# Side-chain swaps in a minibinder against RghR

The binder covered an extended surface of RghR, an HTH-type transcriptional repressor from Eubacteriales. One part was polar, with a basic helix-and-loop edge, while the other combined a nonpolar helical face with several acidic side chains. Any effect on binding described here, like every structure, was computed rather than measured.

Target sequence: MSELGVFIKEKRALREFSIRKLAELAGISHTEVKRIEDGVRKQPSPQVLRAIAEALNVPYDDIMTAAGYIDTPANMIVAAKIKDADDLTDEEILKVEDYINYIKSQRK

Starting binder, 86 residues: SEAEKIVKQLENMMEELEDQKREIEELIENGEIEEARMVAKSLRENIDFFKNYKRIGMVFLKKRGEFDEETARIFRELQERLSALQ

Modelled complex:
């Protein structure tokens, strides 16, 4: 069983949600929830993970860590959510990365 | 390396896209059309994220000098697998 699957199952049990109830609240299919919990889907998209985290009332960063996104540069995840990223030039993409890195360096 | 991390994540996502396609086919065969529609919606969103991740990953790796021939070959294979999902 994956770390993500264990995380979701435990948090769902605390809320006393069935798999179908969690799926309804997250707006995804119950087969997706089951496959994630069983470890068949190991790294769902950040959009799916956010929906599940909101339904379970758990921190987004916690579910992202459980899904293994902790080793992915956060700026890459943020940049990948940009709608119509194909409209951006390589230079514009790099500027987004630089700005995020600058912000993070100020927080140290 | 950053190339190894990004490639591994792309490969994991592709496996999940391929699995979602098989799941949709099974749901349709079983007459579960509404569930199939929900998985198809998720698949479209996951494909969009995969495309963005791959594009942005390539740009980042080129900036770092880590987009070598082996990485480029893997990216081409991933694109072929993505096309085959259509």
């Amino acid at each position: 069983m994956s770390e993500l699957g264990v995380f979701i199952k435990e948090k769902r049990a605390l809320r006393e949600f069935s798999i179908r109830k969690l799926a309804e609240l997250a707006g995804i299919s119950h087969t997706e929830v089951k496959r994630i919990e069983d470890g068949v889907r190991k790294q769902p998209s950040p959009q799916v993970l956010r929906a599940i985290a909101e339904a379970l009332n758990v921190p987004y960063d916690d579910i992202m860590t459980a899904a293994g996104y902790i080793d992915t540069p956060a700026n890459m995840i943020v940049a990948a959510k940009i709608k119509d990223a194909d409209d951006l030039t390589d230079e514009e993409i790099l500027k987004v990365e630089d700005y995020i890195n600058y912000i993070k360096s100020q927080r140290k | 390396s950053e190339a190894e991390k990004i490639v591994k994540q792309l490969e994991n996502m592709m496996e999940e896209l391929e699995d979602q396609k098989r799941e949709i086919e099974e749901l349709i065969e079983n007459g579960e059309i509404e569930e199939a529609r929900m998985v198809a919606k998720s698949l479209r969103e996951n494909i969009d994220f995969f495309k963005n991740y791959k594009r942005i990953g390539m740009v980042f790796l080129k900036k770092r000098g880590e987009f070598d021939e082996e990485t480029a070959r893997i990216f081409r294979e991933l694109q072929e697998r993505l096309s085959a999902l259509q």

Binder helix 1 lay along target R35 and the R41–Q43 loop. Helix 2 ran from target S29 past P46 and A80 to I93 and D98. A script chose the swaps, all of them in the binder, and each step was compared with the incumbent, the best design up to that point.

## Step 1: E2→A, D19→N, R64→I

E2→A, D19→N and R64→I were together predicted to bind worse, and the starting design stayed. The variant could not be placed reliably on the target. Of the replaced residues, only D19 had made a steady contact, a salt bridge to target R35, so losing its charge was a plausible cause.

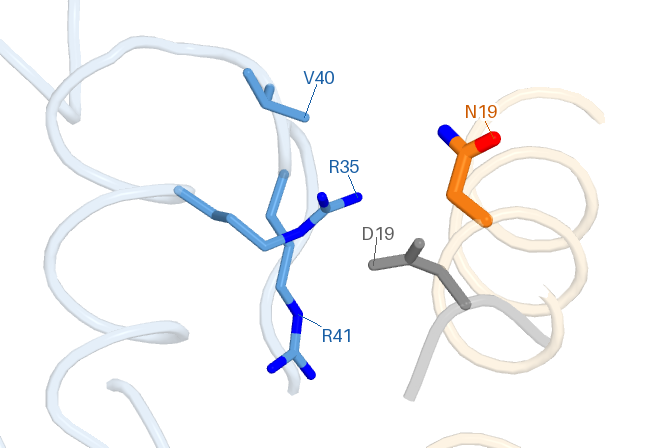
D19→N beside target R35, V40 and R41, with the old side chain gray, the new one orange and target residues blue. Each close-up shows one of several predicted models, with close polar atoms joined by dashes; only those that persist from model to model count as bonds in the text.

## Step 2: E16→D, M38→L

The calculation strongly favored E16→D with M38→L, and this variant became the incumbent. In helix 1, D16 kept the hydrogen bonds to the backbone of target K42 and Q43, and packed against R41 and K42 instead of R41 and Q43. Binder N12 and E15 now engaged target K42, and binder D19 paired with target R41. In helix 2, L38 retained only target S29 from the methionine's G27–S29 patch. The shorter acid may have drawn helix 1 closer to the basic loop, although neither swap was tested alone.

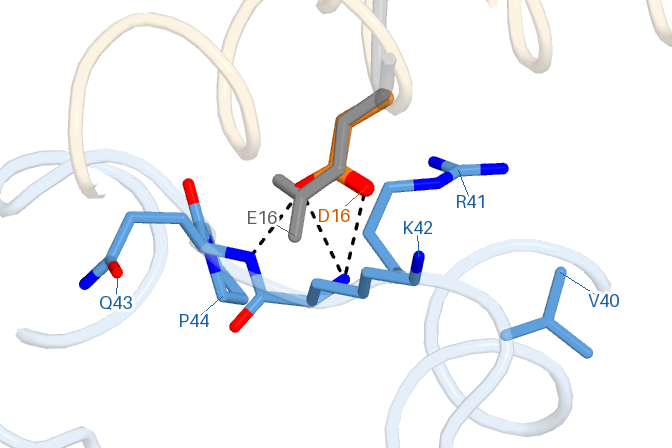
E16→D at the target's V40–P44 segment.

## Step 3: Q9→F, D16→E, E23→A

Q9→F, D16→E and E23→A were computed to be highly unfavorable and were discarded. No dependable complex emerged. The variant lengthened the loop-binding acid and removed E23, which had bonded to target T31, R35 and R41. It also put a bulky ring where Q9 had only grazed the target.

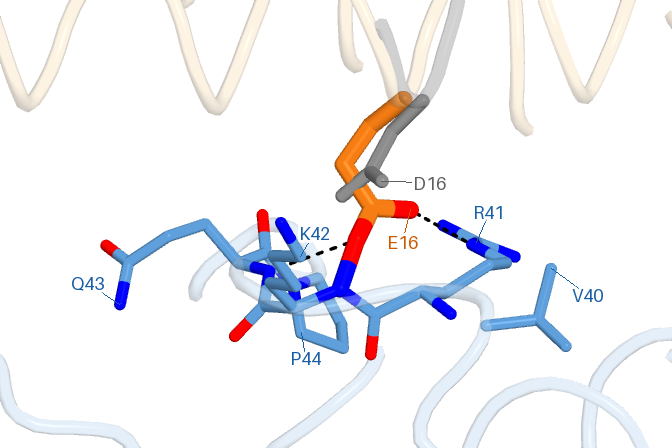
D16→E next to target R41, K42 and Q43.

## Step 4: D16→M, R55→S

With D16→M and R55→S, the design was predicted to bind much worse, so the incumbent held. M16 rested on target R41, Q43 and P44 but could not reproduce the backbone hydrogen bonds. In helix 2, S55 only hydrogen-bonded to target D86, whereas arginine had formed salt bridges to D86 and D90 and packed against A85 and I93. Both helices had thus lost a polar attachment.

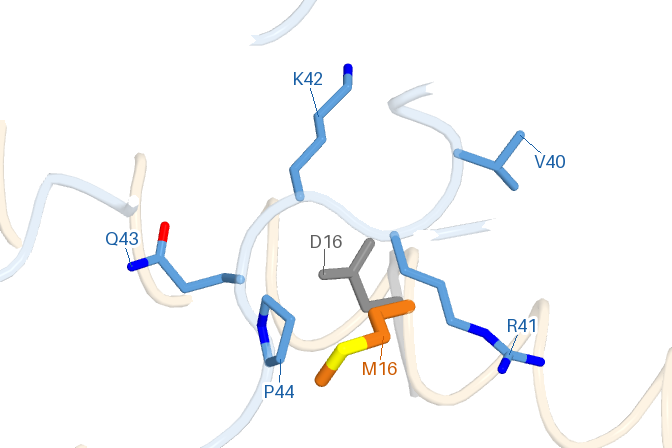
D16→M against target R41, Q43 and P44.

## Step 5: D16→N, F49→N, G57→V

The combination of D16→N, F49→N and G57→V was strongly disfavored by the calculation and dropped. Neutral N16 still bonded to the backbone of target Q43, but no longer to that of K42. F49, in helix 2, had covered target S45, P46, M76, A79 and A80, a largely nonpolar patch that the small, polar asparagine left nearly bare. Position 57 hardly reached the target in either form.

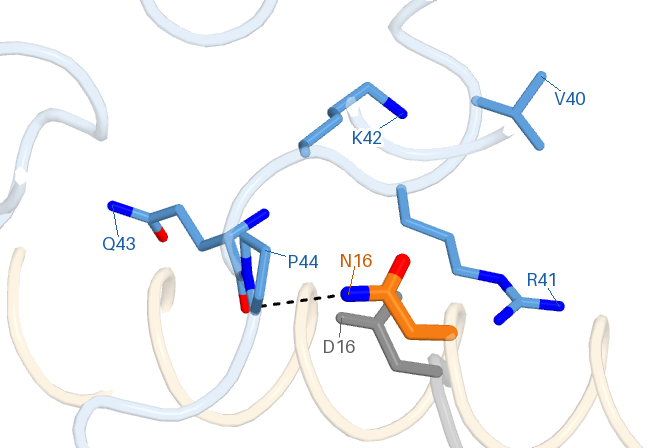
D16→N alongside target R41, K42 and Q43.

## Step 6: D16→E, L43→F, N52→S

D16→E, L43→F and N52→S were expected to hurt considerably and were not kept. The binder's placement became uncertain. N52 had hydrogen-bonded to the backbone of target I82 and A85, which serine may have been too short to reach. L43 had made no steady target contact, though a larger ring could have disturbed the binder's own packing.

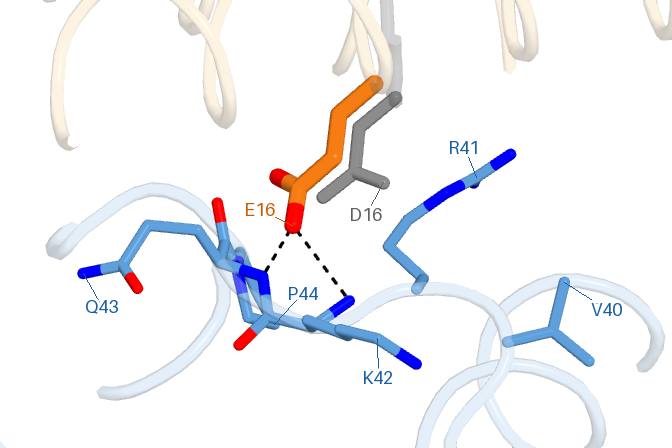
D16→E with target V40 through P44.

## Step 7: Q20→R, S42→L, K63→A

Predicted binding was much worse after Q20→R, S42→L and K63→A, leaving the incumbent unchanged. R20 gained a salt bridge to target E32 but brought its positive charge close to target R41. L42 gave up the serine's hydrogen bond to target E32, and A63 lost the lysine's salt bridge to target D98. The new ion pair apparently did not offset these costs.

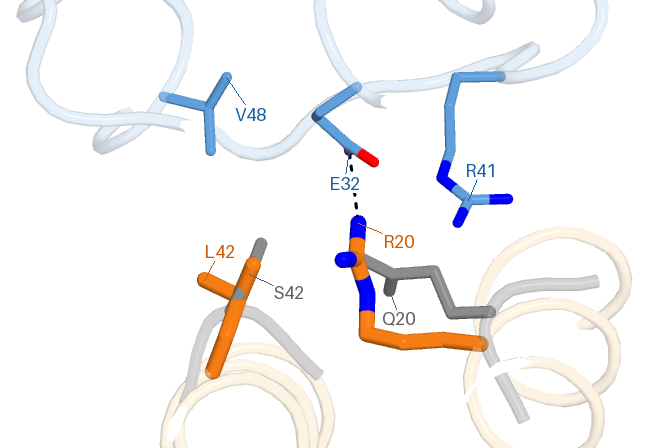
Q20→R and S42→L near target E32, R41 and V48.

## Step 8: Q9→K, Y53→F, K63→R

Q9→K, Y53→F and K63→R were computed to be favorable, and all were carried forward. Where glutamine had made only glancing contact, K9 packed against target Q43 and Y69, hydrogen-bonded to T72 and the G68 backbone, and formed a salt bridge with D71. F53 stayed on target M76 while exchanging N75 and A79 for T72 and A80. R63 preserved the contacts with target L94 and D98. The long, charged lysine offered the clearest explanation, but its share was not isolated.

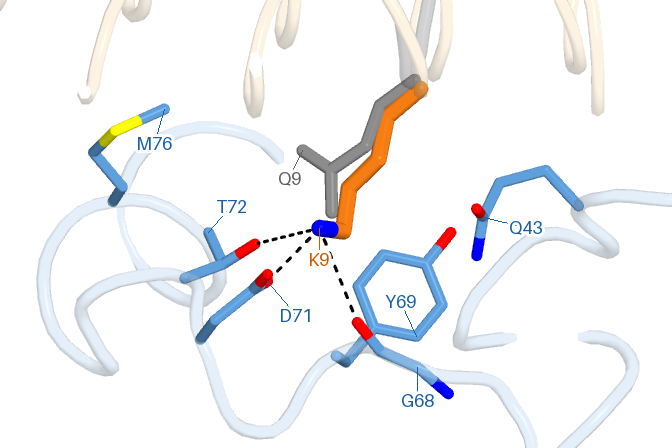
Q9→K among target Q43, G68, Y69, D71 and T72.

## Step 9: Q20→A, E23→N

The variant carrying Q20→A and E23→N was predicted to bind better and took over as incumbent. A20 largely withdrew from target R41. N23 gave up the salt bridges to target R35 and R41, yet hydrogen-bonded to T31 and R41 and still packed against R35. Binder D19, L27 and V39 gained packing against target V40, T31 and E32, respectively, suggesting that smaller side chains let the surfaces settle together.

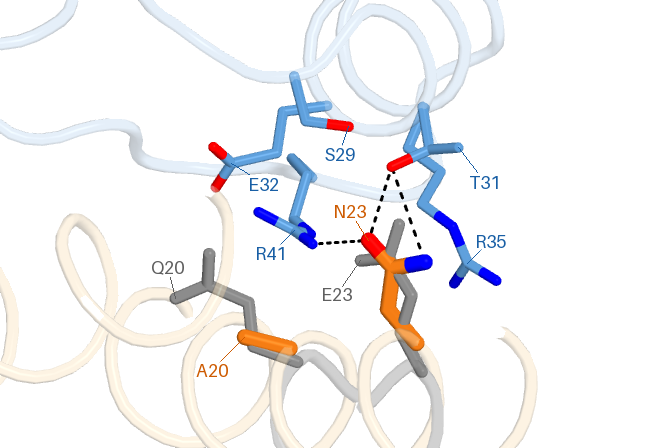
E23→N and Q20→A facing target T31, E32, R35 and R41.

## Step 10: I6→F, F53→L, I56→V

I6→F, F53→L and I56→V left predicted binding about the same and were not adopted. All the new residues still touched target M76, and V56 also kept A79 and I93, while L53 lost T72. Binder F60 gained packing as binder K5, K9 and M13 lost contacts. This face seemed tolerant of nonpolar side chains of different sizes.

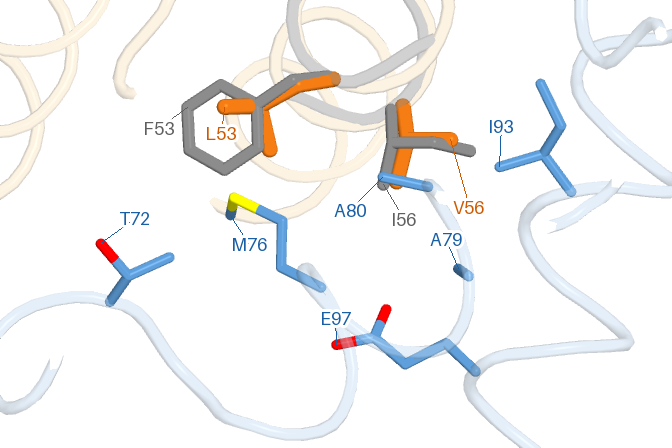
I56→V and F53→L over target M76, A79, A80 and I93.

## Step 11: F49→L, R55→I

The calculation heavily disfavored F49→L with R55→I, and the incumbent remained. No well-defined binding mode was found. Leucine offered less surface than the ring that had covered target S45, P46 and A80. Isoleucine could replace neither the arginine's salt bridge to target D90 nor its hydrogen bond to the L88 backbone.

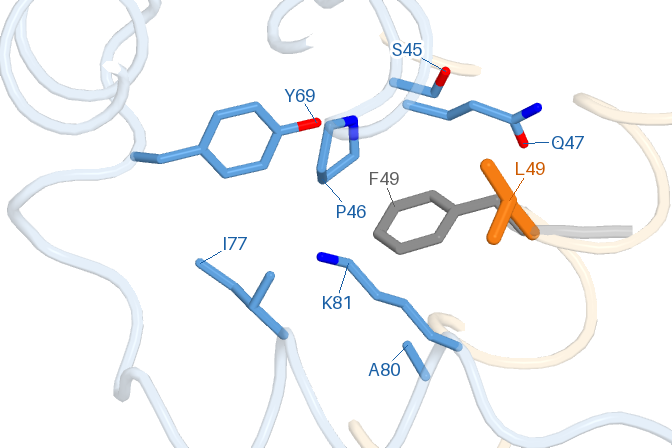
F49→L, overlaid on the earlier design's pose, near target S45, P46 and A80.

## Step 12: D16→K, I56→V

D16→K and I56→V were expected to hurt badly and were set aside. The complex could not be modelled with confidence. Because I56→V had been tolerated in step 10, the likelier cause was the lysine, which placed a positive charge beside target R41 and K42 and could not accept hydrogen bonds from the loop backbone.

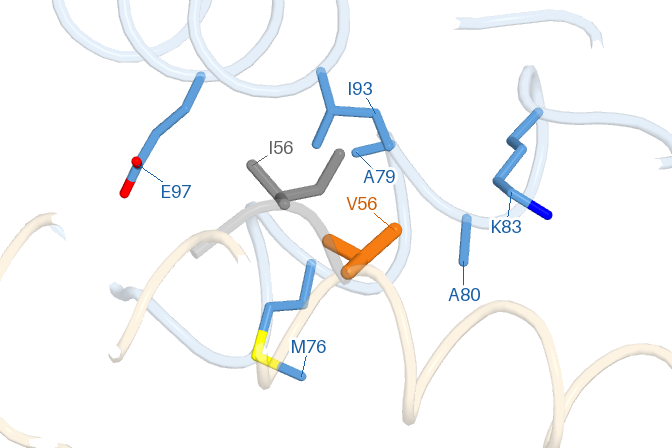
I56→V beside target M76, A79 and I93.

## Step 13: L27→G, F49→I

L27→G with F49→I was computed to be very unfavorable, and the incumbent stood. Glycine removed the packing against target T31 and may have loosened helix 1. I49 only brushed target A80 and left S45 and P46, suggesting that a branched aliphatic side chain could not match the ring's reach.

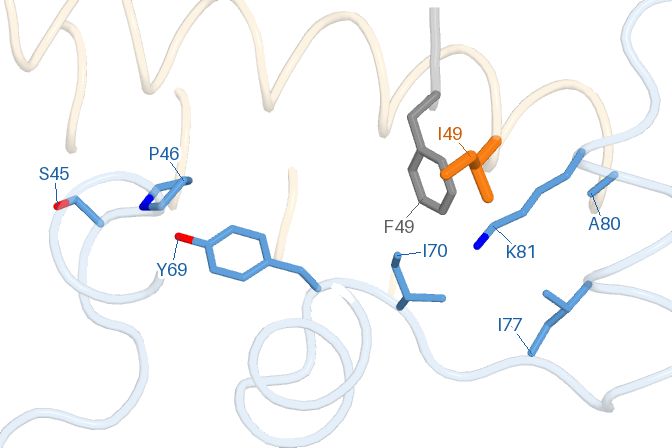
F49→I near target S45, P46 and A80.

## Step 14: N23→D, V39→R

After N23→D and V39→R, the binder was predicted to bind worse, and neither swap was retained. D23 formed salt bridges to target R35 and R41 but sat near E32 and lost the hydrogen bond to T31. R39, in helix 2, paired with target E32 but approached R35 and R41. On this patch of mixed charge, each attraction seemed to bring a repulsion.

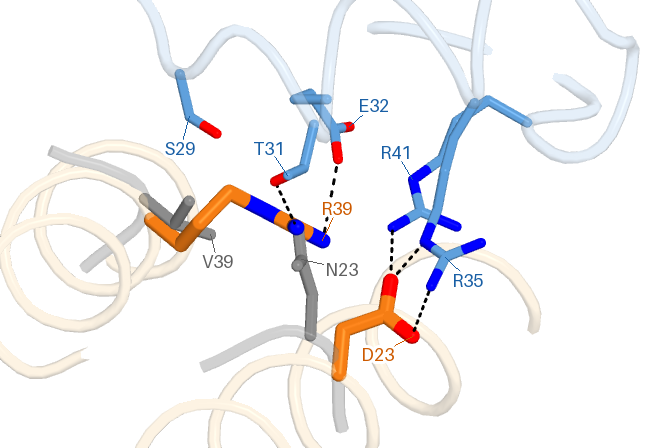
V39→R and N23→D around target E32, R35 and R41.

## Step 15: F49→S, V59→A

F49→S and V59→A were strongly disfavored by the calculation and went no further. The variant had no trustworthy position on the target. Both swaps stripped nonpolar surface from helix 2, where F49 had lain against target P46 and A80, and V59 against D90, I93 and L94.

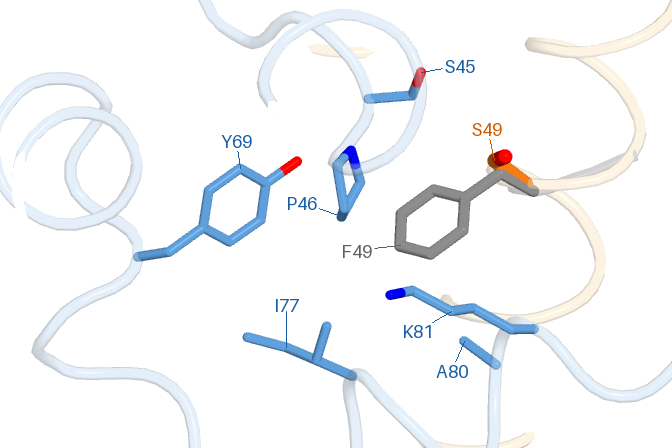
F49→S, superimposed on the earlier design's pose, beside target P46 and A80.

## Step 16: E35→V, V59→K

Much worse binding was predicted for E35→V with V59→K, so the incumbent was kept. The docking arrangement was left unresolved. Valine could not supply the glutamate's hydrogen bonds to target S29 and H30. Lysine put a long, charged side chain where V59 had packed against target I93 and L94, albeit near D90. Either swap could have been responsible.

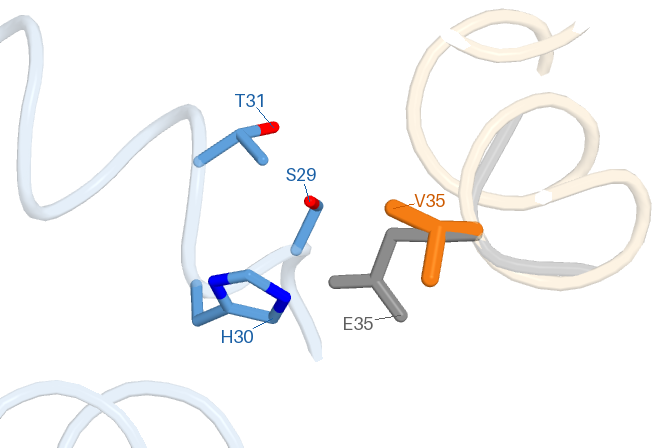
E35→V, laid onto the earlier design's pose, at target S29, H30 and T31.

## Step 17: K9→R, F60→T

K9→R and F60→T were computed to make little difference, and the incumbent stayed. R9 kept the hydrogen bond to the target G68 backbone and added one to Q43, but lost the salt bridge to D71. T60 traded packing against target P73 and M76 for a hydrogen bond to E97. Gains and losses may have roughly cancelled.

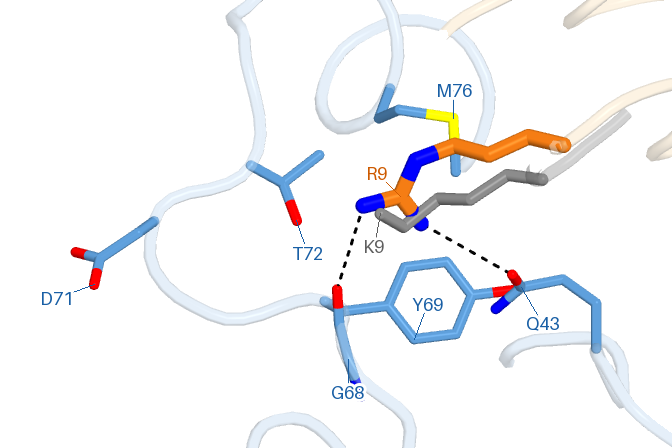
K9→R near target Q43, G68, D71 and M76.

## Step 18: K51→R, R55→K, F60→Q

K51→R, R55→K and F60→Q were expected to help and gave a new incumbent. R51 packed against target D86, whereas the lysine had made no steady contact. K55 preserved the links to target L88, D90 and I93, and shifted its remaining packing from A85 to D86. Q60 hydrogen-bonded to target E97 while still touching M76. An amide on a flexible chain plausibly suited this border between nonpolar and acidic surface, though the swaps were not separated.

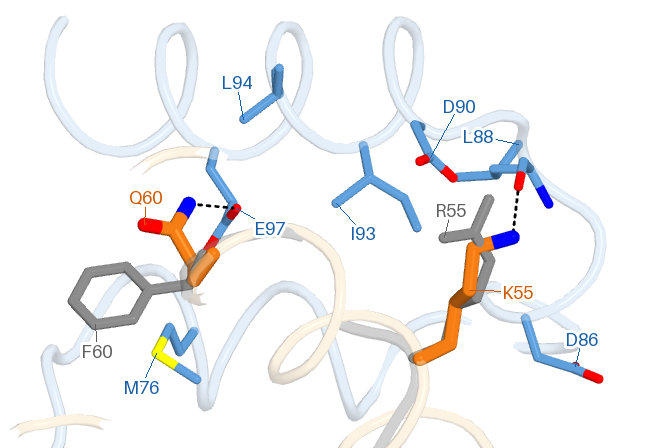
R55→K and F60→Q with target M76, D86, D90, I93 and E97.

## Step 19: N12→S, D16→E, N23→E

N12→S, D16→E and N23→E were predicted to bind far worse and were rejected. No convincing complex was obtained. The variant shortened N12, which had packed against target K42, and restored the longer starting residues at positions 16 and 23. The starting design had docked with both glutamates, so their presence alone did not explain the result.

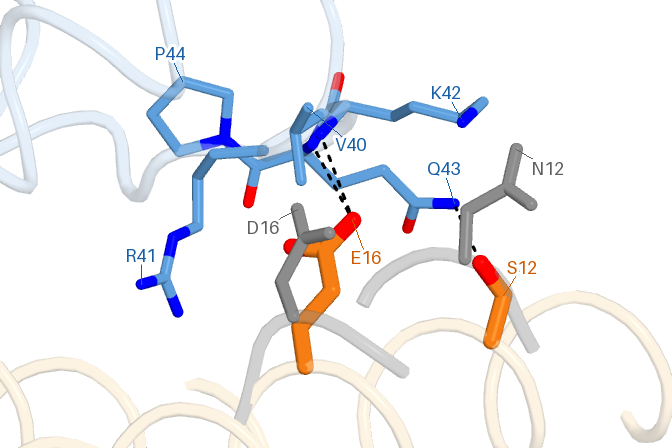
D16→E and N12→S along target R41, K42 and Q43.

## The final design

The best design came from step 18 and combined the swaps of steps 2, 8, 9 and 18. It was predicted to bind far better than the start, with a confidently modelled interface.

Final sequence: SEAEKIVKKLENMMEDLEDAKRNIEELIENGEIEEARLVAKSLRENIDFFRNFKKIGMVQLKRRGEFDEETARIFRELQERLSALQ

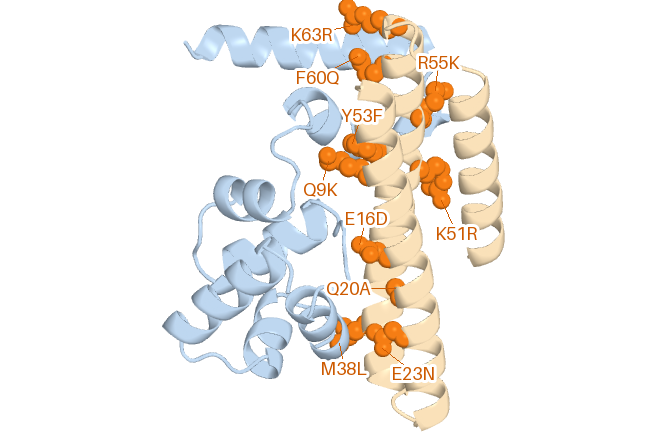
The whole final complex, with the target pale blue, the binder pale orange and side chains that differ from the start as orange spheres.

## What the predictions favor for this target

Because swaps always came in groups, preferences at single positions remain inferences. In binder helix 1, the predictions favored a short acid at 16 for the target K42–Q43 backbone, an acid at 19 for R35 and R41, and a long basic residue at 9 near G68 and D71. Alanine at 20 with a neutral amide at 23 suited the neighboring patch of mixed charge.

In helix 2, they favored phenylalanine at 49 over target P46 and A80, and nonpolar residues at 53, 56 and 59 along M76 to L94, with some latitude in size at 53 and 56. Binder E35 and N52 supplied hydrogen bonds to the target backbone. Basic residues at 55 and 63 matched target D90 and D98, and glutamine at 60 reached E97.

The calculations argued against replacing D16 or F49, since every such variant was strongly disfavored. They also cautioned against removing the positive charge at 55, and against adding charges at 20, 23 or 39, where target E32, R35 and R41 lay close together.